Interface variants of a minibinder against human TNFAIP8-like protein 1

The starting design is a 66-residue minibinder that lays two helices against human tumor necrosis factor alpha-induced protein 8-like protein 1. All structures and binding outcomes here are predictions, with no laboratory measurement behind them.

Target sequence: MDTFSTKSLALQAQKKLLSKMASKAVVAVLVDDTSSEVLDELYRATREFTRSRKEAQKMLKNLVKVALKLGLLLRGDQLGGEELALLRRFRHRARCLAMTAVSFHQVDFTFDRRVLAAGLLECRDLLHQAVGPHLTAKSHGRINHVFGHLADCDFLAALYGPAEPYRSHLRRICEGLGRMLDEGSL

Starting design: SEREETRLAFKRVYGELRRLFAAARRRGHSDPAGRRRIEELAEELYFLRSRARRLEEAERRRRGEQ

The predicted pose of the binder on its target:
Amino acid sequence: MDTFSTKSLALQAQKKLLSKMASKAVVAVLVDDTSSEVLDELYRATREFTRSRKEAQKMLKNLVKVALKLGLLLRGDQLGGEELALLRRFRHRARCLAMTAVSFHQVDFTFDRRVLAAGLLECRDLLHQAVGPHLTAKSHGRINHVFGHLADCDFLAALYGPAEPYRSHLRRICEGLGRMLDEGSL
Amino acid sequence: SEREETRLAFKRVYGELRRLFAAARRRGHSDPAGRRRIEELAEELYFLRSRARRLEEAERRRRGEQ
């Protein structure tokens, strides 16, 4: 039985990260209910595609760790004006990409996986630039792993394909992304 | 009306997007400029659909259909 939970993973990663910090600053949970639901569906789609619970967990762990480390950089006021501007561009591109992903699902005709892949890799590059020297090479490797999977054209083709369970996973992902966009949390 | 304007804009953007997909399929690829244009139209389509939903919800409240 697969008991994967993004919230549980995020809490565990947060506890581990805080135990290593010199500062005992309180860090709020970075992944809310809606984003947790989206990430859980992404986990299930990844598990289906890779046919590996271990690979899907690794991808989600890397994503959550990157998000937490970025949150700590922001709370610690460690990013300068130029780096913050790059993060604003990253967020803008990610929002636009989410809108595009939802639109491709809603119009129910040929989606363009190359549009999504190129946009995801642009987001990856912006994130690398924004966090630059503040994160280790290992963390930059986590960024590459996450976006490499998300931008994989075979994965995108499967996700947007007609077969279950992908149809259900994509629908729930897009419903969650739509809520996040409407609420301003994305 | 704002509802009718939104509907017409959606049809226009949807049609252009379909034409761009057809062109990309004929070539077997889309170039960077074409990909940017497709993304722009897909984003506009998202905003138009969101606006249509809000306008429809507002109309339902006025008629008391809740």
């Amino acid at each position: 039985m697969d008991t994967f939970s993004t919230k549980s993973l995020a809490l565990q990663a947060q506890k581990k990260l805080l135990s290593k910090m010199a500062s005992k600053a309180v860090v709020a949970v970075l992944v809310d209910d809606t984003s947790s639901e989206v990430l859980d569906e992404l986990y299930r789609a990844t598990r289906e595609f890779t046919r590996s619970r271990k690979e899907a967990q690794k991808m989600l762990k890397n994503l959550v760790k990157v998000a937490l480390k970025l949150g700590l950089l922001l709370r610690g006021d460690q990013l300068g004006g130029e780096e913050l501007a790059l993060l604003r561009r990253f967020r803008h591109r990610a929002r636009c990409l989410a809108m595009t992903a939802v639109s491709f699902h809603q119009v129910d005709f040929t989606f363009d996986r190359r549009v999504l892949a190129a946009g995801l890799l642009e987001c990856r590059d912006l994130l690398h630039q924004a966090v630059g020297p503040h994160l280790t090479a290992k963390s930059h490797g986590r960024i590459n792993h996450v976006f490499g999977h998300l931008a994989d054209c075979d994965f995108l083709a499967a996700l947007y394909g007609p077969a279950e369970p992908y149809r259900s996973h994509l629908r729930r992902i897009c419903e969650g992304l739509g809520r996040m966009l409407d609420e301003g949390s994305l | 009306s704002e509802r009718e304007e939104t509907r017409l804009a959606f049809k226009r953007v949807y049609g252009e997007l379909r034409r761009l997909f057809a062109a990309a399929r004929r070539r077997g690829h889309s170039d960077p400029a074409g990909r940017r244009r497709i993304e722009e139209l897909a984003e506009e389509l998202y905003f138009l659909r969101s606006r249509a939903r809000r306008l429809e919800e507002a109309e339902r409240r006025r008629r008391g259909e809740q």

The binder's first helix sets Tyr14, Leu17, Arg18 and Phe21 against a target loop spanning Val107 to Asp112. Its second helix crosses the target's helical surface, with Ile38 on Phe104 and Val115, Glu39 paired with Arg93, and Tyr46 among Met99, Val102 and Leu181. Throughout, residues numbered up to 66 are the binder's, and higher numbers are the target's.

1. Gly28→Glu + Tyr46→Leu is predicted to weaken binding greatly. Gly28 had bonded through its backbone to target Arg114, while Tyr46 covered a hydrophobic patch and hydrogen-bonded to Asp182. The variant cannot be placed reliably, so the starting sequence remains the working design.

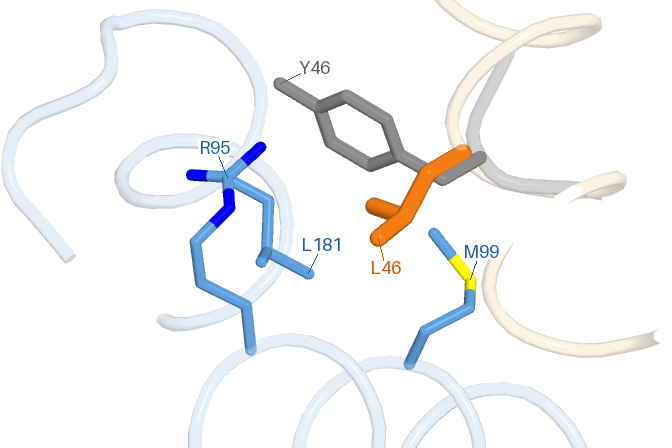
Tyr46→Leu near target Arg95, Met99 and Leu181, with the old binder overlaid on the new pose, the old side chain gray, the new orange and target residues blue. Each close-up shows one of several predicted models, with close polar atoms joined by dashes; the text goes by what most predictions agree on, which may be fewer bonds.

2. Arg35→Phe + Leu45→Ser + Phe47→Val is expected to give a weaker binder. Arg35 had rested on target Arg114 and Val115, Phe47 on Met99, and Leu45 lightly on Ser103 and Val107. Smaller side chains at 45 and 47 may sacrifice nonpolar contact, but the new pose is uncertain.

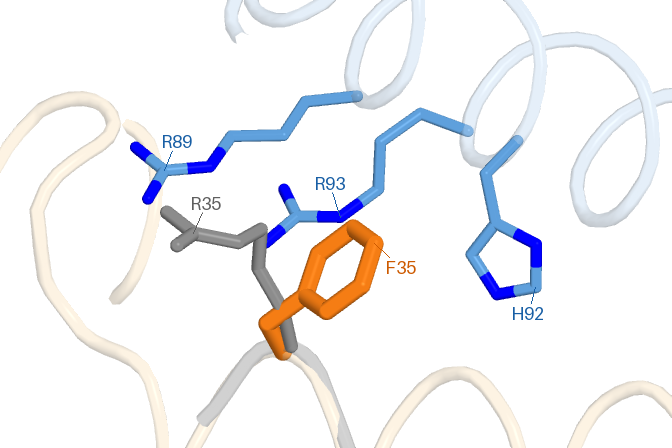
Arg35→Phe near target Arg89, His92 and Arg93, with the old binder overlaid on the new pose.

3. Arg18→Lys + Arg35→Leu + Glu43→Asn is predicted to strengthen binding greatly and becomes the working design. Lys18 still meets target Phe109, and Leu35 keeps the contacts with Arg114 and Val115 without bringing a positive charge beside Arg114. Asn43 stays against Cys96 and Met99, adding hydrogen bonds to Thr100 and the Cys96 backbone. Charge relief and the new bonds may both contribute.

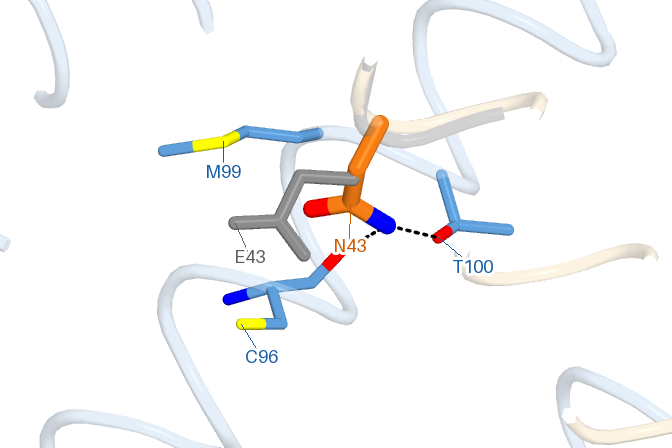
Glu43→Asn with target Cys96, Met99 and Thr100.

4. Tyr14→Glu + Ser50→Arg leaves predicted binding about the same and is not kept. Arg50 gains a salt bridge to target Asp182, whereas Glu14 gives up Val107 and sits near the like-charged Asp108. These effects may cancel, or both may be small.

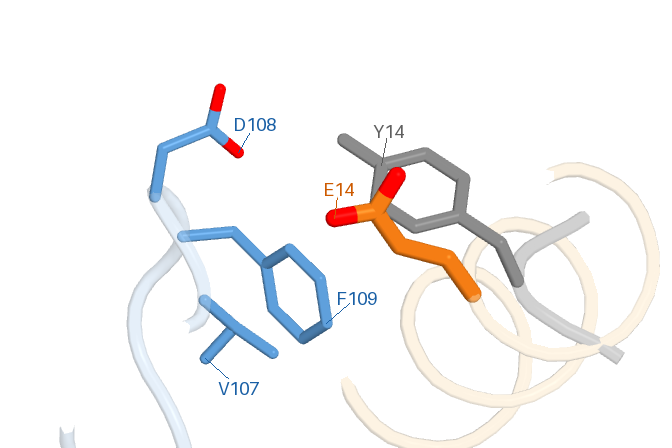
Tyr14→Glu with target Val107, Asp108 and Phe109.

5. With Arg19→Ala + Phe21→Lys, the design is expected to be a stronger binder, and both changes are carried forward. Phe21 had lain against the target loop; Lys21 hydrogen-bonds to the backbone of Phe109, Thr110 and Phe111 and pairs with Asp112. An ammonium group suits such carbonyls and acids. Position 19 makes no lasting contact, so lysine is the likelier cause, although it is not tested alone.

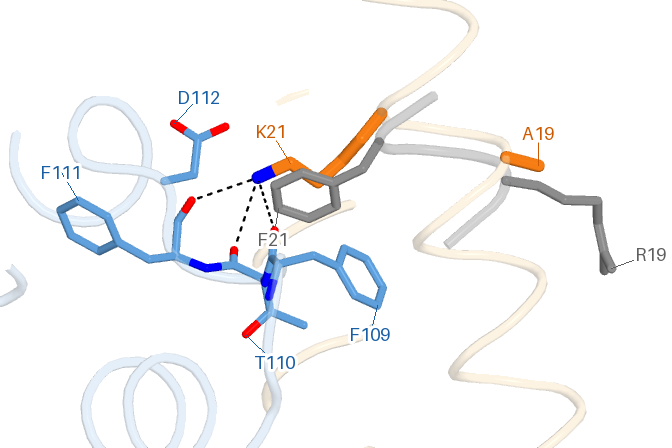
Phe21→Lys + Arg19→Ala with target Phe109, Thr110, Phe111 and Asp112.

6. Tyr14→Glu + His29→Gly + Tyr46→Phe makes little difference to predicted binding, and the working design stands. Glu14 retains target Phe109 but not Val107, and position 29 only grazes Arg114 either way. Phe46 reproduces the tyrosine's contacts with Met99, Val102, Ser103 and Leu181, suggesting that the hydroxyl is dispensable.

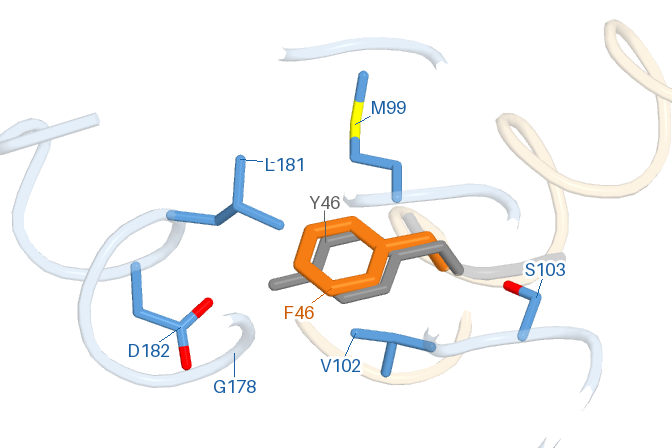
Tyr46→Phe with target Met99, Val102, Ser103 and Leu181.

7. After His29→Gly + Ser30→Asp, expected binding is essentially unchanged, and neither is retained. Asp30 forms a salt bridge with target Arg114, which serine only brushed. Contacts lost elsewhere, including Lys18 with Phe109 and Ile38 with Phe104, may offset it.

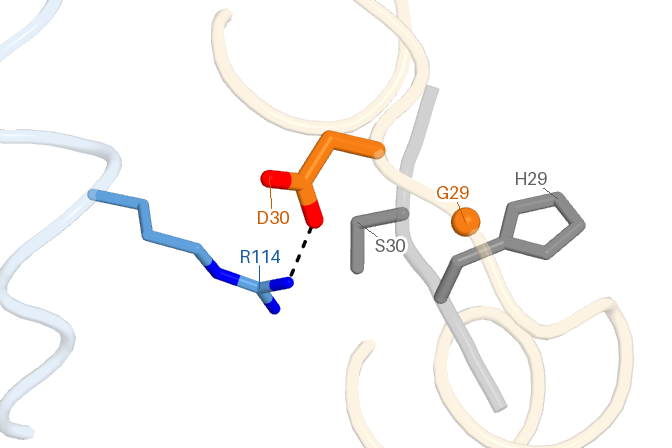
Ser30→Asp + His29→Gly with target Arg114.

8. Lys21→Tyr + Arg36→Tyr is predicted to weaken binding slightly. Tyr21 keeps the bond to the target's Thr110 backbone but loses those to Phe109 and Phe111, along with the Asp112 salt bridge. Tyr36 replaces a salt bridge to Glu122 with a hydrogen bond, though removing the charge near Arg93 may soften the cost.

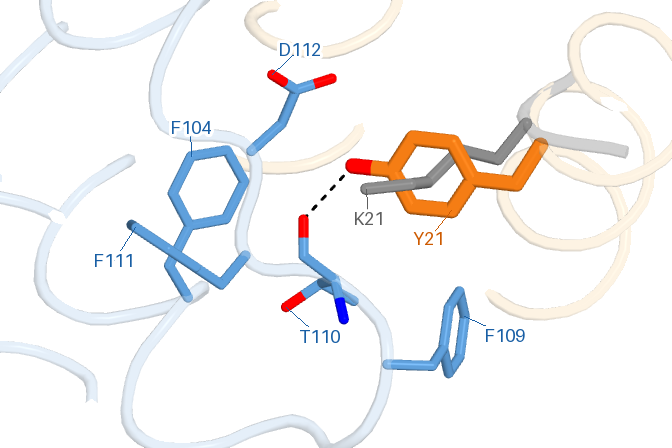
Lys21→Tyr with target Phe109, Thr110, Phe111 and Asp112.

9. His29→Gln + Glu39→Arg + Asn43→Trp yields what is expected to be a far weaker binder. Position 39 switches its salt bridge from target Arg93 to Glu122, which binder Arg36 loses. Trp43 lies against His92, Cys96 and Met99 without asparagine's hydrogen bonds. Gln29 stays peripheral, so the disrupted polar pairings seem the likelier explanation.

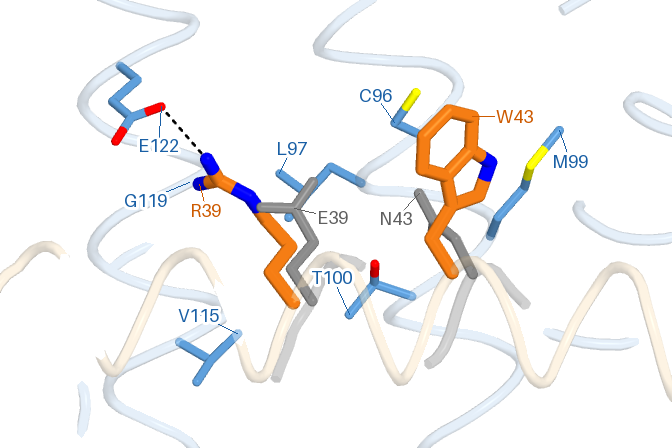
Glu39→Arg + Asn43→Trp with target Cys96, Met99, Thr100 and Glu122.

10. Leu17→Tyr + Ile38→His is predicted to weaken binding. Tyr17 gains a hydrogen bond to the target's Thr110 backbone as Lys21 loses its own. His38 keeps Val115 but leaves Phe104, plausibly because a polar ring fits this hydrophobic spot less well than isoleucine.

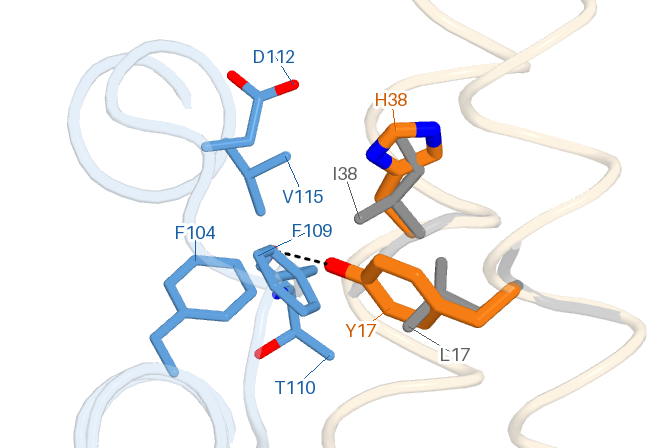
Ile38→His + Leu17→Tyr with target Phe104, Thr110 and Val115.

11. The variant Lys21→Ala + Glu39→Ala is expected to be a slightly weaker binder. Truncation removes lysine's bonds to the target loop and glutamate's salt bridge to Arg93. New hydrogen bonds, from Arg25 to the Phe109 backbone and from the Ala24 and His29 backbones to Arg114, may explain the modest penalty.

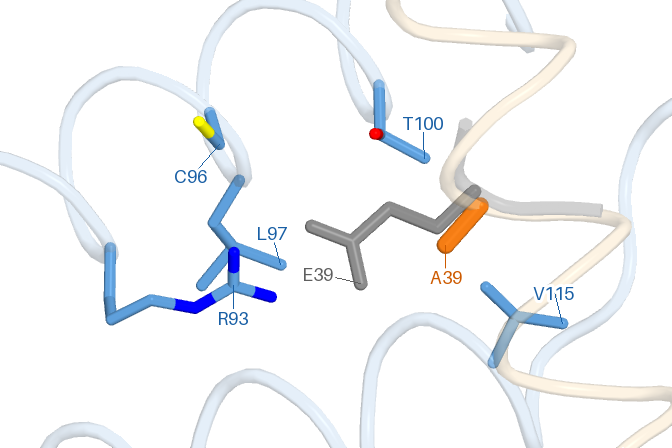
Glu39→Ala with target Arg93, Thr100 and Val115.

12. Lys21→Val + His29→Gly + Leu35→Arg is predicted to weaken binding sharply. Val21 touches target Thr110 but cannot supply lysine's polar bonds, and Gly29 drops a marginal contact. Arg35 meets Arg114 and Val115 as leucine did, so its cost, if any, may come from returning positive charge beside Arg114.

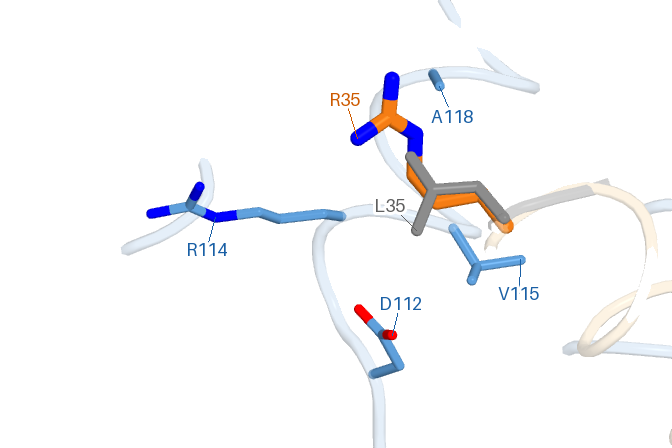
Leu35→Arg with target Asp112, Arg114, Val115 and Ala118.

13. For Glu39→Ile + Tyr46→Glu, the expectation is a far weaker binder. No dependable pose emerges. The changes remove the partner of target Arg93 and put a carboxylate where a ring met Met99, Val102 and Leu181, probably a poor setting for a charge.

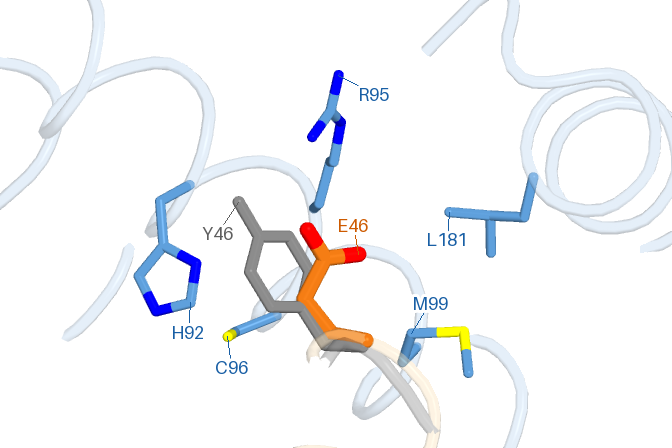
Tyr46→Glu near target Arg95, Met99 and Leu181, with the old binder overlaid on the new pose.

14. Tyr14→Glu + Ala24→Val is predicted to strengthen binding slightly and joins the working design. Glu14 here retains the tyrosine's contacts with target Val107 and Phe109, while Val24 just reaches Arg114, which alanine did not. Glu14 also featured in the neutral rounds 4 and 6, hinting at a role for valine, but the contacts explain little.

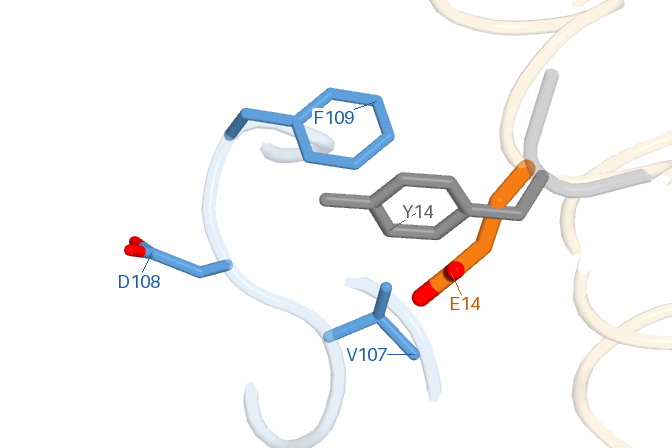
Tyr14→Glu with target Val107, Asp108 and Phe109.

15. With Lys21→Ala + His29→Gly + Tyr46→Phe, the design is expected to be a weaker binder. Ala21 forfeits the hydrogen bonds to the target loop, and Gly29 largely loses histidine's contact with Arg114. Phe46 preserves the ring's packing, as in round 6, which points toward the missing lysine.

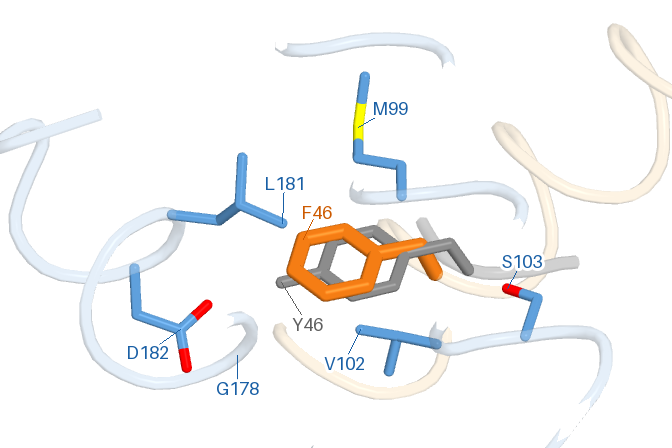
Tyr46→Phe with target Met99, Val102, Gly178 and Leu181.

16. Glu39→Ile + Arg49→Ser is predicted to weaken binding. Ile39 touches target Val115 in place of Arg93 and Thr100, and Ser49 appears too short to keep arginine's hydrogen bond to Gln106. Either loss could be responsible.

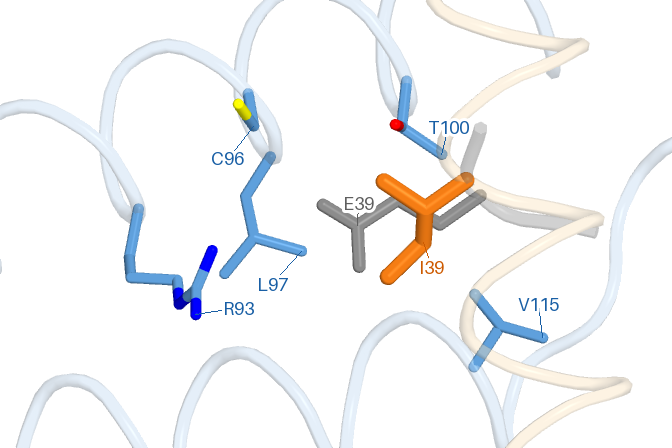
Glu39→Ile with target Arg93, Thr100 and Val115.

17. Leu17→Lys + Lys21→Val + Asn43→Glu is expected to produce a far weaker binder. Its placement is unresolved, but the replaced residues had supplied nonpolar contact with target Phe109 and Thr110, bonds to the loop backbone, and bonds to Thr100, respectively. Both helices probably lose their footing together.

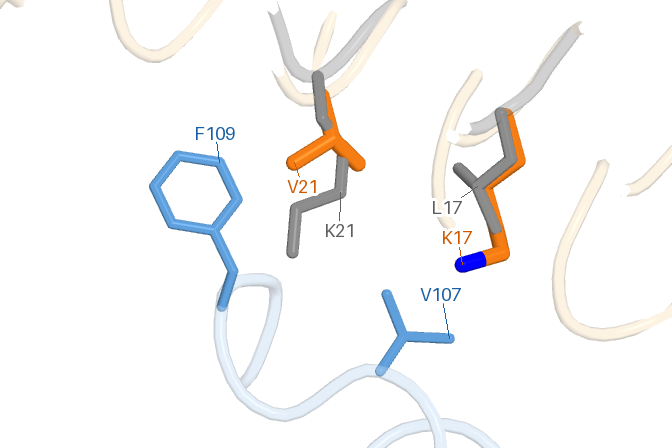
Lys21→Val + Leu17→Lys near target Val107 and Phe109, with the old binder overlaid on the new pose.

18. Asn43→Ser + Tyr46→Val is predicted to weaken binding greatly. There is no trustworthy pose to inspect. Serine may be too short to copy asparagine's bonds to target Thr100, and valine too small to span Met99, Val102 and Leu181.

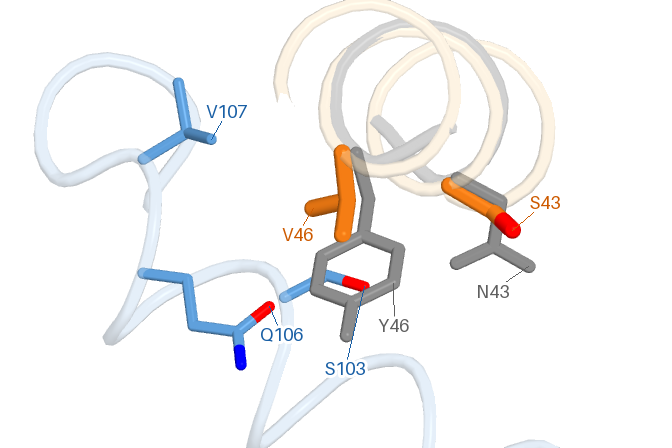
Tyr46→Val + Asn43→Ser near target Ser103, Gln106 and Val107, with the old binder overlaid on the new pose.

The best design of the series is that of round 14, which differs from the start by Tyr14→Glu + Arg18→Lys + Arg19→Ala + Phe21→Lys + Ala24→Val + Arg35→Leu + Glu43→Asn. It is expected to be a far stronger binder than the starting design, and its interface is modelled with confidence.

Final design: SEREETRLAFKRVEGELKALKAAVRRRGHSDPAGLRRIEELANELYFLRSRARRLEEAERRRRGEQ

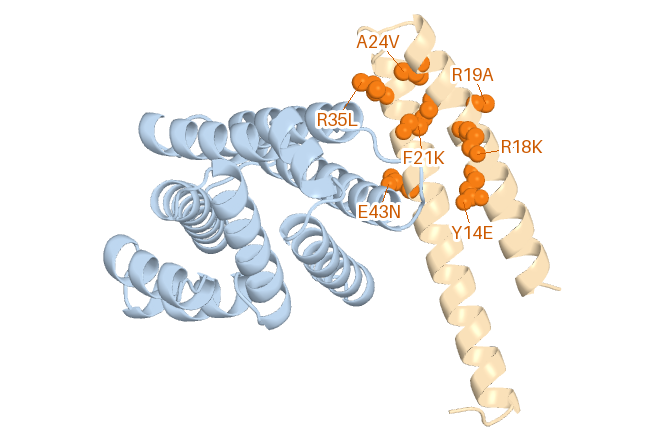
The final complex, with the target pale blue, the binder pale orange and side chains that differ from the start as orange spheres.

Because every round combines changes, preferences at single positions remain inferences. On the binder's second helix, the predictions favor an aromatic ring at 46, tyrosine or phenylalanine, against target Met99, Val102 and Leu181, and a compact amide at 43 that bonds to Thr100. They also favor aliphatic residues at 35 and 38 around Val115, an acid at 39 facing Arg93, and a long hydrogen-bond donor at 49 reaching Gln106. On the first helix they favor lysine at 21 to engage the backbone of target Phe109 to Phe111, with leucine nearby at 17, while position 14 is more permissive.

The changes to avoid, on these predictions, are non-aromatic residues at 46, bulky or acidic ones at 43, arginine at 35 beside target Arg114, and removal of the lysine at 21. Extra salt bridges from binder positions 30 and 50 bring no net predicted gain in the combinations tried.